Engineer: An aspartate sits on a helix of our target, ribonuclease VapC from Aquificaceae, and a nanobody loop gathers around it.

The target sequence is: MKLLDTGVLLEFFSGSEEEVDRIDALFRDMEKQKEKLLVTEEVITEVVYFLEEVYGWEREVVGDVVSTILMDSLFSVENREVIQNAVKTYLRTRLSFMDCLKGAKAKKRKVKEVISYNRRFEKAGFRLVRP

The starting nanobody is: QVQLQESGGGLEQAGDSLRLSCAASGLNFSYHAMGWFRQAPGKEREFVAYISARTGFSYYTNSVKGRFTISRDNAKNTVYLQMNSLKPEDTAVYYCARIARITRNITESDVHYWGQGTQVTVSS

The predicted pose of the binder on its target:
Amino acid sequence: MKLLDTGVLLEFFSGSEEEVDRIDALFRDMEKQKEKLLVTEEVITEVVYFLEEVYGWEREVVGDVVSTILMDSLFSVENREVIQNAVKTYLRTRLSFMDCLKGAKAKKRKVKEVISYNRRFEKAGFRLVRP
Amino acid sequence: QVQLQESGGGLEQAGDSLRLSCAASGLNFSYHAMGWFRQAPGKEREFVAYISARTGFSYYTNSVKGRFTISRDNAKNTVYLQMNSLKPEDTAVYYCARIARITRNITESDVHYWGQGTQVTVSS
Repeated sequence: MKLLDTGVLLEFFSGSEEEVDRIDALFRDMEKQKEKLLVTEEVITEVVYFLEEVYGWEREVVGDVVSTILMDSLFSVENREVIQNAVKTYLRTRLSFMDCLKGAKAKKRKVKEVISYNRRFEKAGFRLVRP
Repeated sequence: QVQLQESGGGLEQAGDSLRLSCAASGLNFSYHAMGWFRQAPGKEREFVAYISARTGFSYYTNSVKGRFTISRDNAKNTVYLQMNSLKPEDTAVYYCARIARITRNITESDVHYWGQGTQVTVSS
């Protein structure tokens, strides 16, 4: 198993023709070797940040990128279930991906209340407790 | 080597329907957004539609919205364009495209790979 870094995923989805071709070939070689690529939670959050905030991609497309990473057996995604649930909330609401991730982790622990200034957490099914 | 091969073009009458297909090889098809562009005589190549890799999110240029439907079959490495209610203004060479960047205003500079194109001609 090899660690897959953020920059490689960003180039794969948004890079130059030549760089995308190199990464495509690398991924095919990994599949042929039956090698898995570790994608940590941090890498997912950084990919989302850059696509959304730096590259200005639409939320629906960013969610599709994360779904693509989640659905392929080449990628060993850390906290897969949590990230899957975060993407569903992200596509349904106007919460940031980080807030969706917080919410998904909280729900996994059966937490129903949030102390927050962000009323959008109610759209994710939390009862808001404002300081 | 990436290859995109369009098929299904032809001569149609206004109001008719036509389905274009694009077979892709040499790439990890299910990882990439795919789209269609077209080039009318004397005009620049313009965006028509795209479809996302996994969730099936699609987007259309205003002039085809409601008439055209983009779809894909990742098991067959194929993207389709169903064109209903054809108009003479739809007359163009249609190009399959592997799209690198999905922004609010998709242009030719956002495409990595092009097909060879298939002619669609719509008579009144």

Analyst: That is target D64, held by the binder's CDR2. CDR1 lies against target F12 and D24, while CDR3 reaches E17, D21 and V61. Numbering runs sequentially along each chain, without an antibody scheme. Every structure and change in binding here is computed, not measured.

Engineer: Call the best design so far the template. Does H112→W in CDR3 compromise binding relative to it?

Analyst: Yes, it is predicted to. The histidine hydrogen-bonds to the backbone of target G15 and E17 and rests against S16, E17 and V20. The variant has no reliable pose, so I can only infer that the larger indole fits this spot poorly.

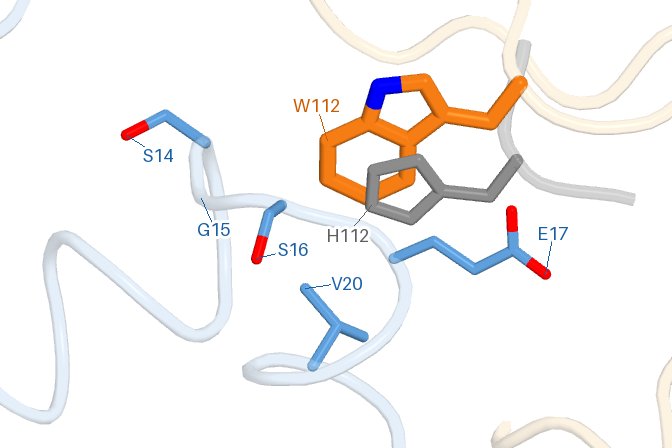
Binder H112→W near target G15, S16, E17 and V20, with the old side chain gray, the new one orange and target residues blue. Throughout, dashed lines are the polar contacts of just the one model drawn; the discussion ignores those that don't recur across predictions.

Engineer: Tell me whether H112→D affects binding.

Analyst: It seems to: predicted binding weakens greatly, and no dependable pose emerges. Aspartate would bring a negative charge beside target E17, where repulsion is plausible.

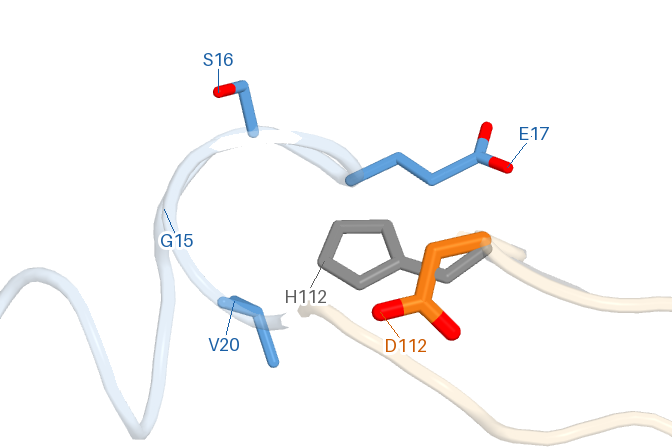
Binder H112→D, laid onto the template's pose, beside target G15, S16, E17 and V20.

Engineer: Would Y113→L, next door, be expected to raise or lower binding?

Analyst: Lower it, most likely. The tyrosine lies against target E17 and hydrogen-bonds to D21. Leucine has no hydroxyl to offer this acidic patch, which may explain the loss, though its placement is uncertain.

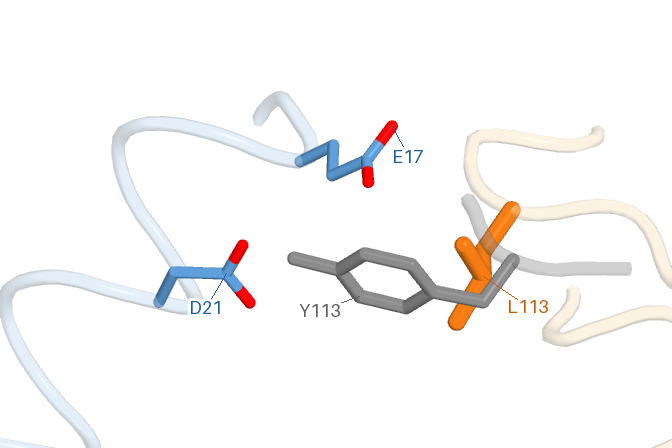
Binder Y113→L with target E17 and D21.

Engineer: Predict the consequence of N28→R in CDR1 together with I102→V in CDR3.

Analyst: Probably no real change in engagement, so the template stays. Binder R28 trades asparagine's hydrogen bonds to target D24 for salt bridges with D24, E31 and D72, and touches F12. V102 keeps target V61, adding W57 and a backbone hydrogen bond with E58. Elsewhere, binder Y31 swaps target F27 for F13, and H112 leaves target V20. The new contacts bring no net gain.

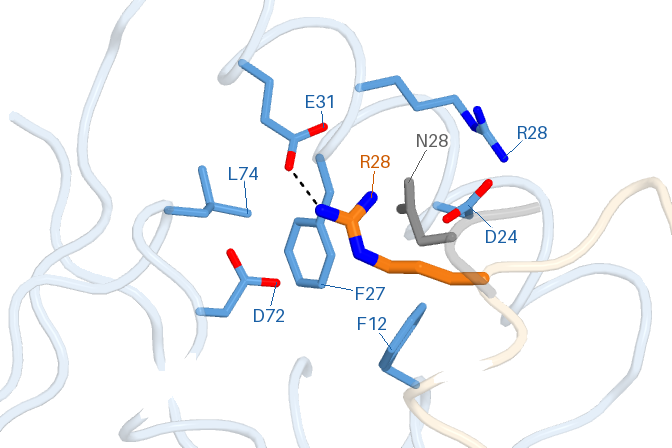
Binder N28→R among target F12, D24, E31 and D72.

Engineer: Is I102→V alone likely to be harmful?

Analyst: No, likely beneficial, and this variant becomes the template. Both side chains lean on target V61, so the contacts don't explain why the smaller one does better. The result suggests that N28→R offsets this benefit in the paired variant.

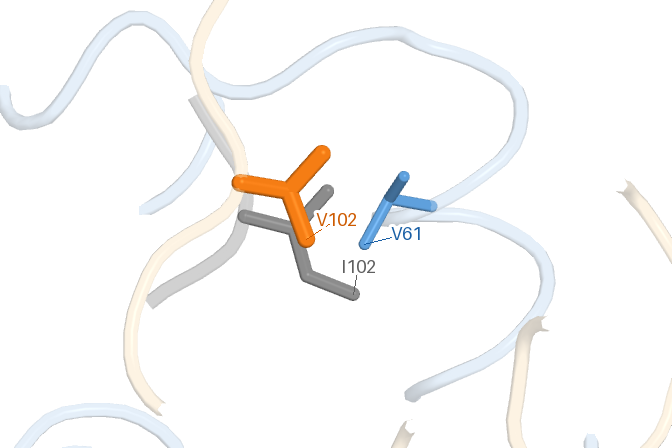
Binder I102→V beside target V61.

Engineer: Does R54→K in CDR2 compromise binding?

Analyst: Yes, in the prediction it does. Lysine preserves the template's packing against target T68 and M71 and its salt bridge with D72, but the hydrogen bond from this residue's backbone to D64 disappears. Keeping the charge apparently doesn't guarantee that the loop sits the same way.

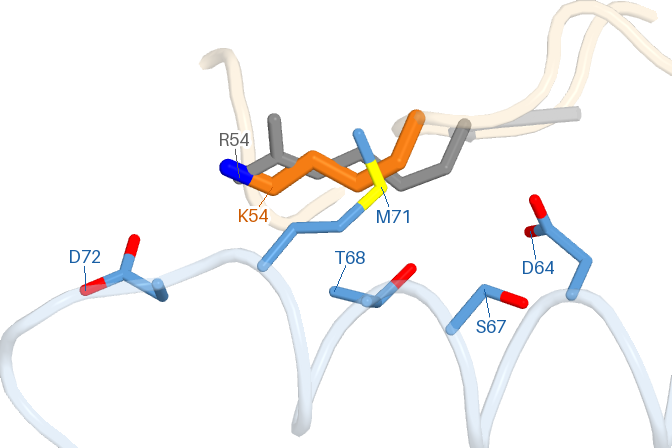
Binder R54→K with target D64, T68, M71 and D72.

Engineer: Tell me whether G56→R, in the same loop, affects binding.

Analyst: It seems to: modelled binding weakens, with no trustworthy pose. The glycine only grazes target D64. Glycine allows backbone angles that other residues resist, so the loop may need it to turn.

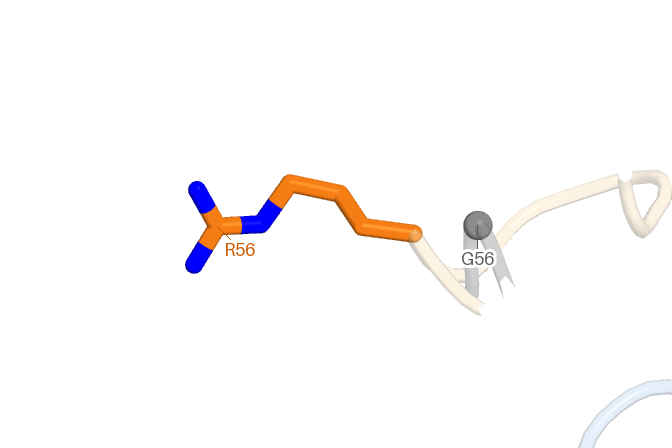
Binder G56→R, with no target residue close enough to be drawn.

Engineer: Would A53→Y in CDR2 with H112→K be expected to raise or lower binding?

Analyst: Lower it, most likely by a lot. In the template, A53's backbone bonds to target D64, and H112 bonds to the backbone of target G15. The variant cannot be placed with confidence. Tyrosine could crowd CDR2, and lysine lacks histidine's compact ring, but I can't divide the blame.

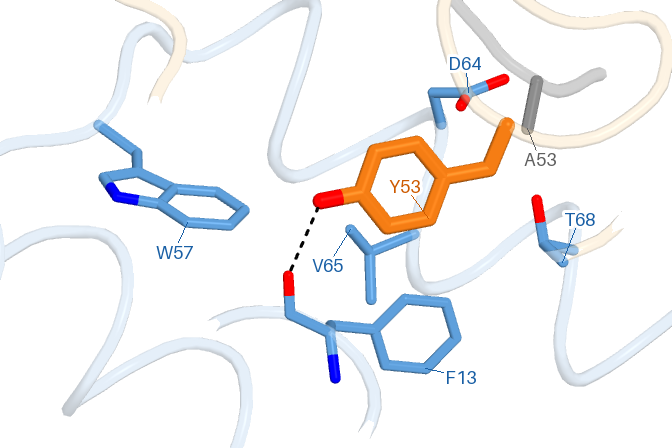
Binder A53→Y near target F13, W57, D64, V65 and T68.

Engineer: Predict the consequence of R104→G in CDR3.

Analyst: Probably stronger engagement, and the substitution is carried forward. Arginine's salt bridge with target E58 goes, and glycine makes no lasting contact. Binder R54 also loses its bridge to target D72, but binder R98 gains one with target D21, against which Y113 now packs. Perhaps a more flexible CDR3 settles better near D21.

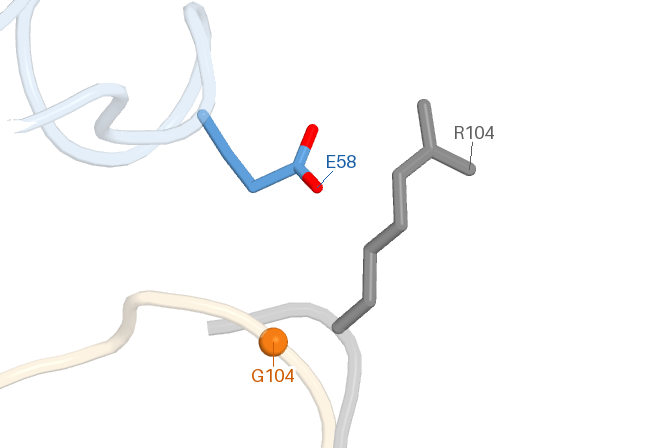
Binder R104→G with target E58.

Engineer: Is T55→N in CDR2 with H112→N likely to be harmful?

Analyst: Yes, likely very harmful. T55 packs against target D64 and bonds to it through both backbone and side chain, while H112 now rests only on target E17. Asparagine is polar too, but may not reproduce either fit. With no convincing pose and both changed together, the cause stays open.

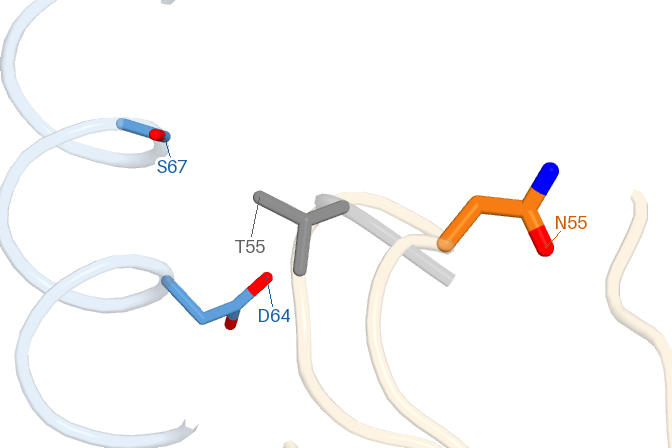
Binder T55→N, laid onto the template's pose, near target D64 and S67.

Engineer: Does R54→S with F57→Y, both in CDR2, compromise binding?

Analyst: No, it's a predicted improvement, and both enter the template. Serine keeps the backbone bond to target D64 and the packing on S67 and T68, gives up M71, and adds a hydrogen bond to T68. Tyrosine keeps phenylalanine's contact with target E60, reaches V61 and hydrogen-bonds to E58. Binder R98 loses its bridge to target D21. Each new hydroxyl could contribute, but neither substitution is isolated.

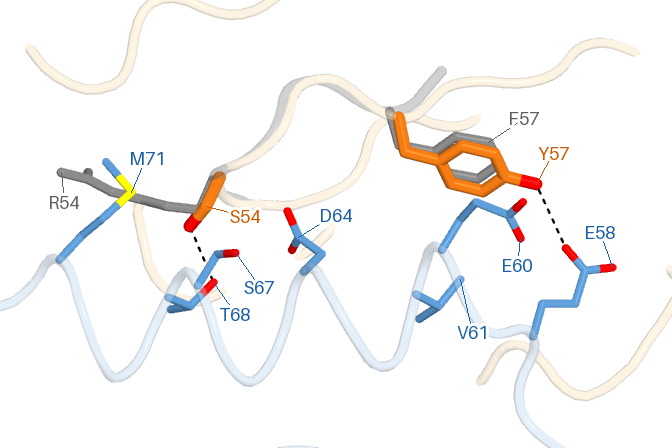
Binder R54→S and F57→Y along target E58, E60, V61, D64, S67 and T68.

Engineer: Tell me whether S52→L with S54→A affects binding.

Analyst: It seems to: computed binding weakens. L52 spreads across target E60, V61 and D64 but cannot make serine's hydrogen bond to D64. A54 keeps its packing and backbone bond but loses the hydrogen bond to target T68. Binder Y57 also lets go of target E58 and V61. The added hydrophobic contact doesn't appear to repay those losses.

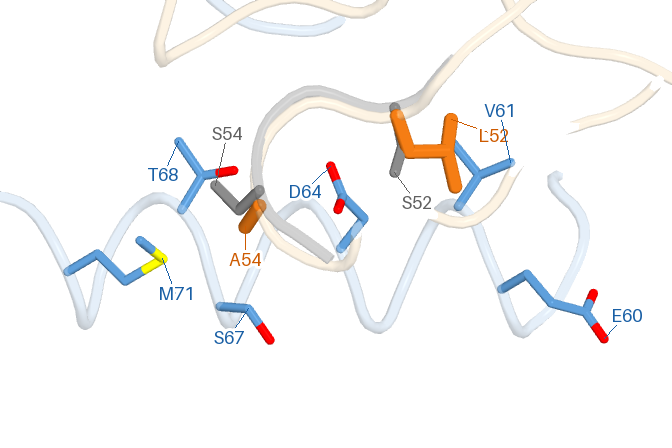
Binder S52→L and S54→A with target E60, V61, D64, S67 and T68.

Engineer: Would T55→A be expected to raise or lower binding?

Analyst: Lower it, most likely. Threonine's hydrogen bonds and packing with target D64 dwindle to a glancing touch. Other contacts shift, some toward D64: binder S54 bonds there instead of to target T68, and Y57 packs there while losing its bond to target E58. Binder V102 leaves target V61. I infer that threonine helps hold the whole loop in position.

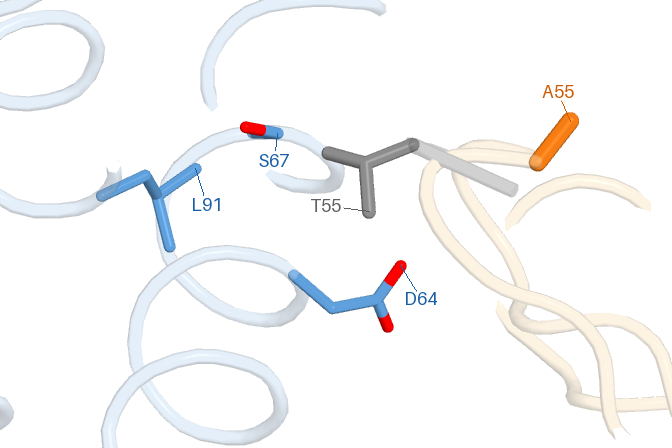
Binder T55→A near target D64, S67 and L91.

Engineer: Predict the consequence of R101→E in CDR3.

Analyst: Probably much weaker engagement, with no settled pose. The arginine only brushes target W57, so direct contacts don't account for the size of the drop. Reversing its charge may be costly against such an acidic surface, or may disturb CDR3's shape.

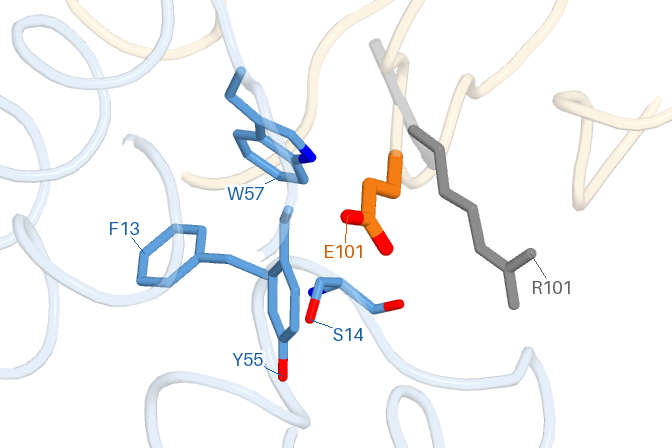
Binder R101→E, laid onto the template's pose, near target F13, S14, Y55 and W57.

Engineer: Is S54→Q with S58→A, both in CDR2, likely to be harmful?

Analyst: Yes, likely harmful. Glutamine retains the backbone bond to target D64 and extends the packing to M71, but drops the hydrogen bond to T68. Binder position 58 has no stable target contact as either residue. The lost bond is a plausible cause, though an indirect effect of A58 can't be excluded.

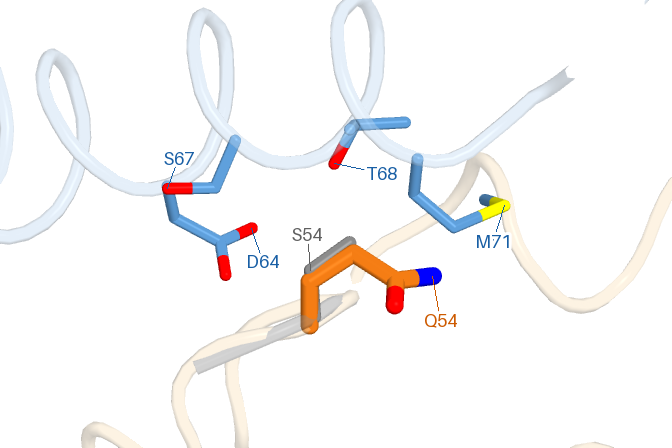
Binder S54→Q with target D64, S67, T68 and M71.

Engineer: Does S54→L compromise binding?

Analyst: Yes, the prediction is far worse. Leucine keeps the backbone bond to target D64 and touches S67 and M71, but loses T68 altogether. Binder Y50 gains target V61 and H112 regains the G15 backbone, while binder N28 and H32 lose their hydrogen bonds to target D24. That suggests the branched side chain shifts the nanobody, at CDR1's expense.

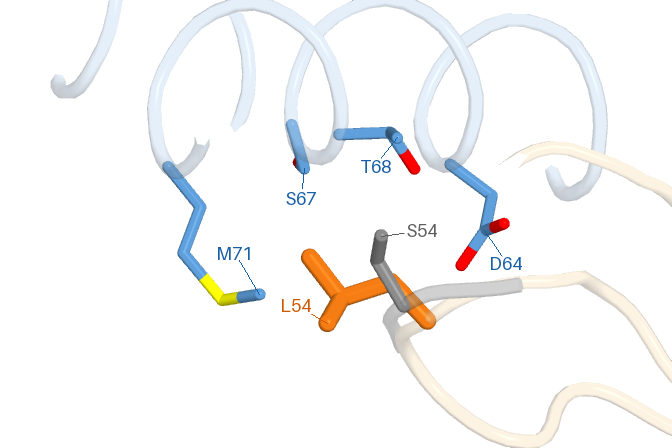
Binder S54→L with target D64, S67, T68 and M71.

Engineer: Tell me whether G26→K in CDR1 with Y50→L in CDR2 affects binding.

Analyst: It seems to: predicted binding weakens. G26 just skims target R28, as Y50 does target V61, and neither replacement holds a contact. Binder V102 and H112 gain bonds to the target backbone, but N28 loses packing and a hydrogen bond with target D24, and Y31 leaves target F75. Either substitution might be unsettling CDR1 indirectly.

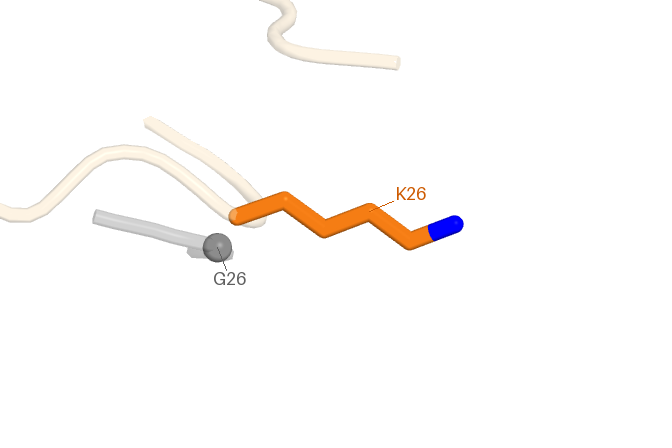
Binder G26→K, with no target residue close enough to be drawn.

Engineer: Which design comes out best overall?

Analyst: The one carrying R54→S, F57→Y, I102→V and R104→G. It is predicted to bind far better than the start, with moderate confidence in its interface.

Its sequence is: QVQLQESGGGLEQAGDSLRLSCAASGLNFSYHAMGWFRQAPGKEREFVAYISASTGYSYYTNSVKGRFTISRDNAKNTVYLQMNSLKPEDTAVYYCARIARVTGNITESDVHYWGQGTQVTVSS

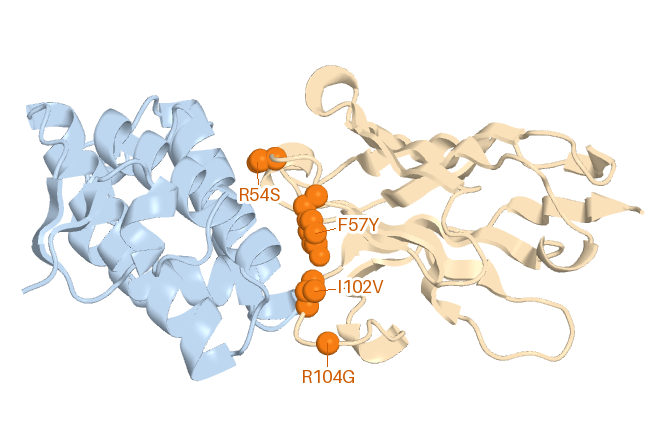
The final complex, with the target pale blue, the binder pale orange and the side chains that differ from the start as orange spheres.

Engineer: What does this target want from a binder?

Analyst: The predictions favor a compact CDR2 that surrounds target D64 with hydrogen bonds, from the hydroxyls of S52 and T55 and the backbone of positions 53 to 55. Beside it, they favor binder S54 and Y57 together, bonding to target T68 and E58.

In CDR1, binder N28 and H32 offer polar groups to target D24, while the aromatic Y31 lies against target F12 and F75 and bonds to E31 and D72. In CDR3, the preference is for valine at 102 against target V61, glycine at 104, arginine at 101, and the polar rings of H112 and Y113 along target S16, E17, V20 and D21.

The predictions argue against acidic residues at binder 101 or 112, leucine at 54, arginine at 56, and stripping hydroxyls from CDR2. Although the site is acidic, added positive charge is no dependable gain, and well-placed neutral hydrogen bonds appear to serve it better.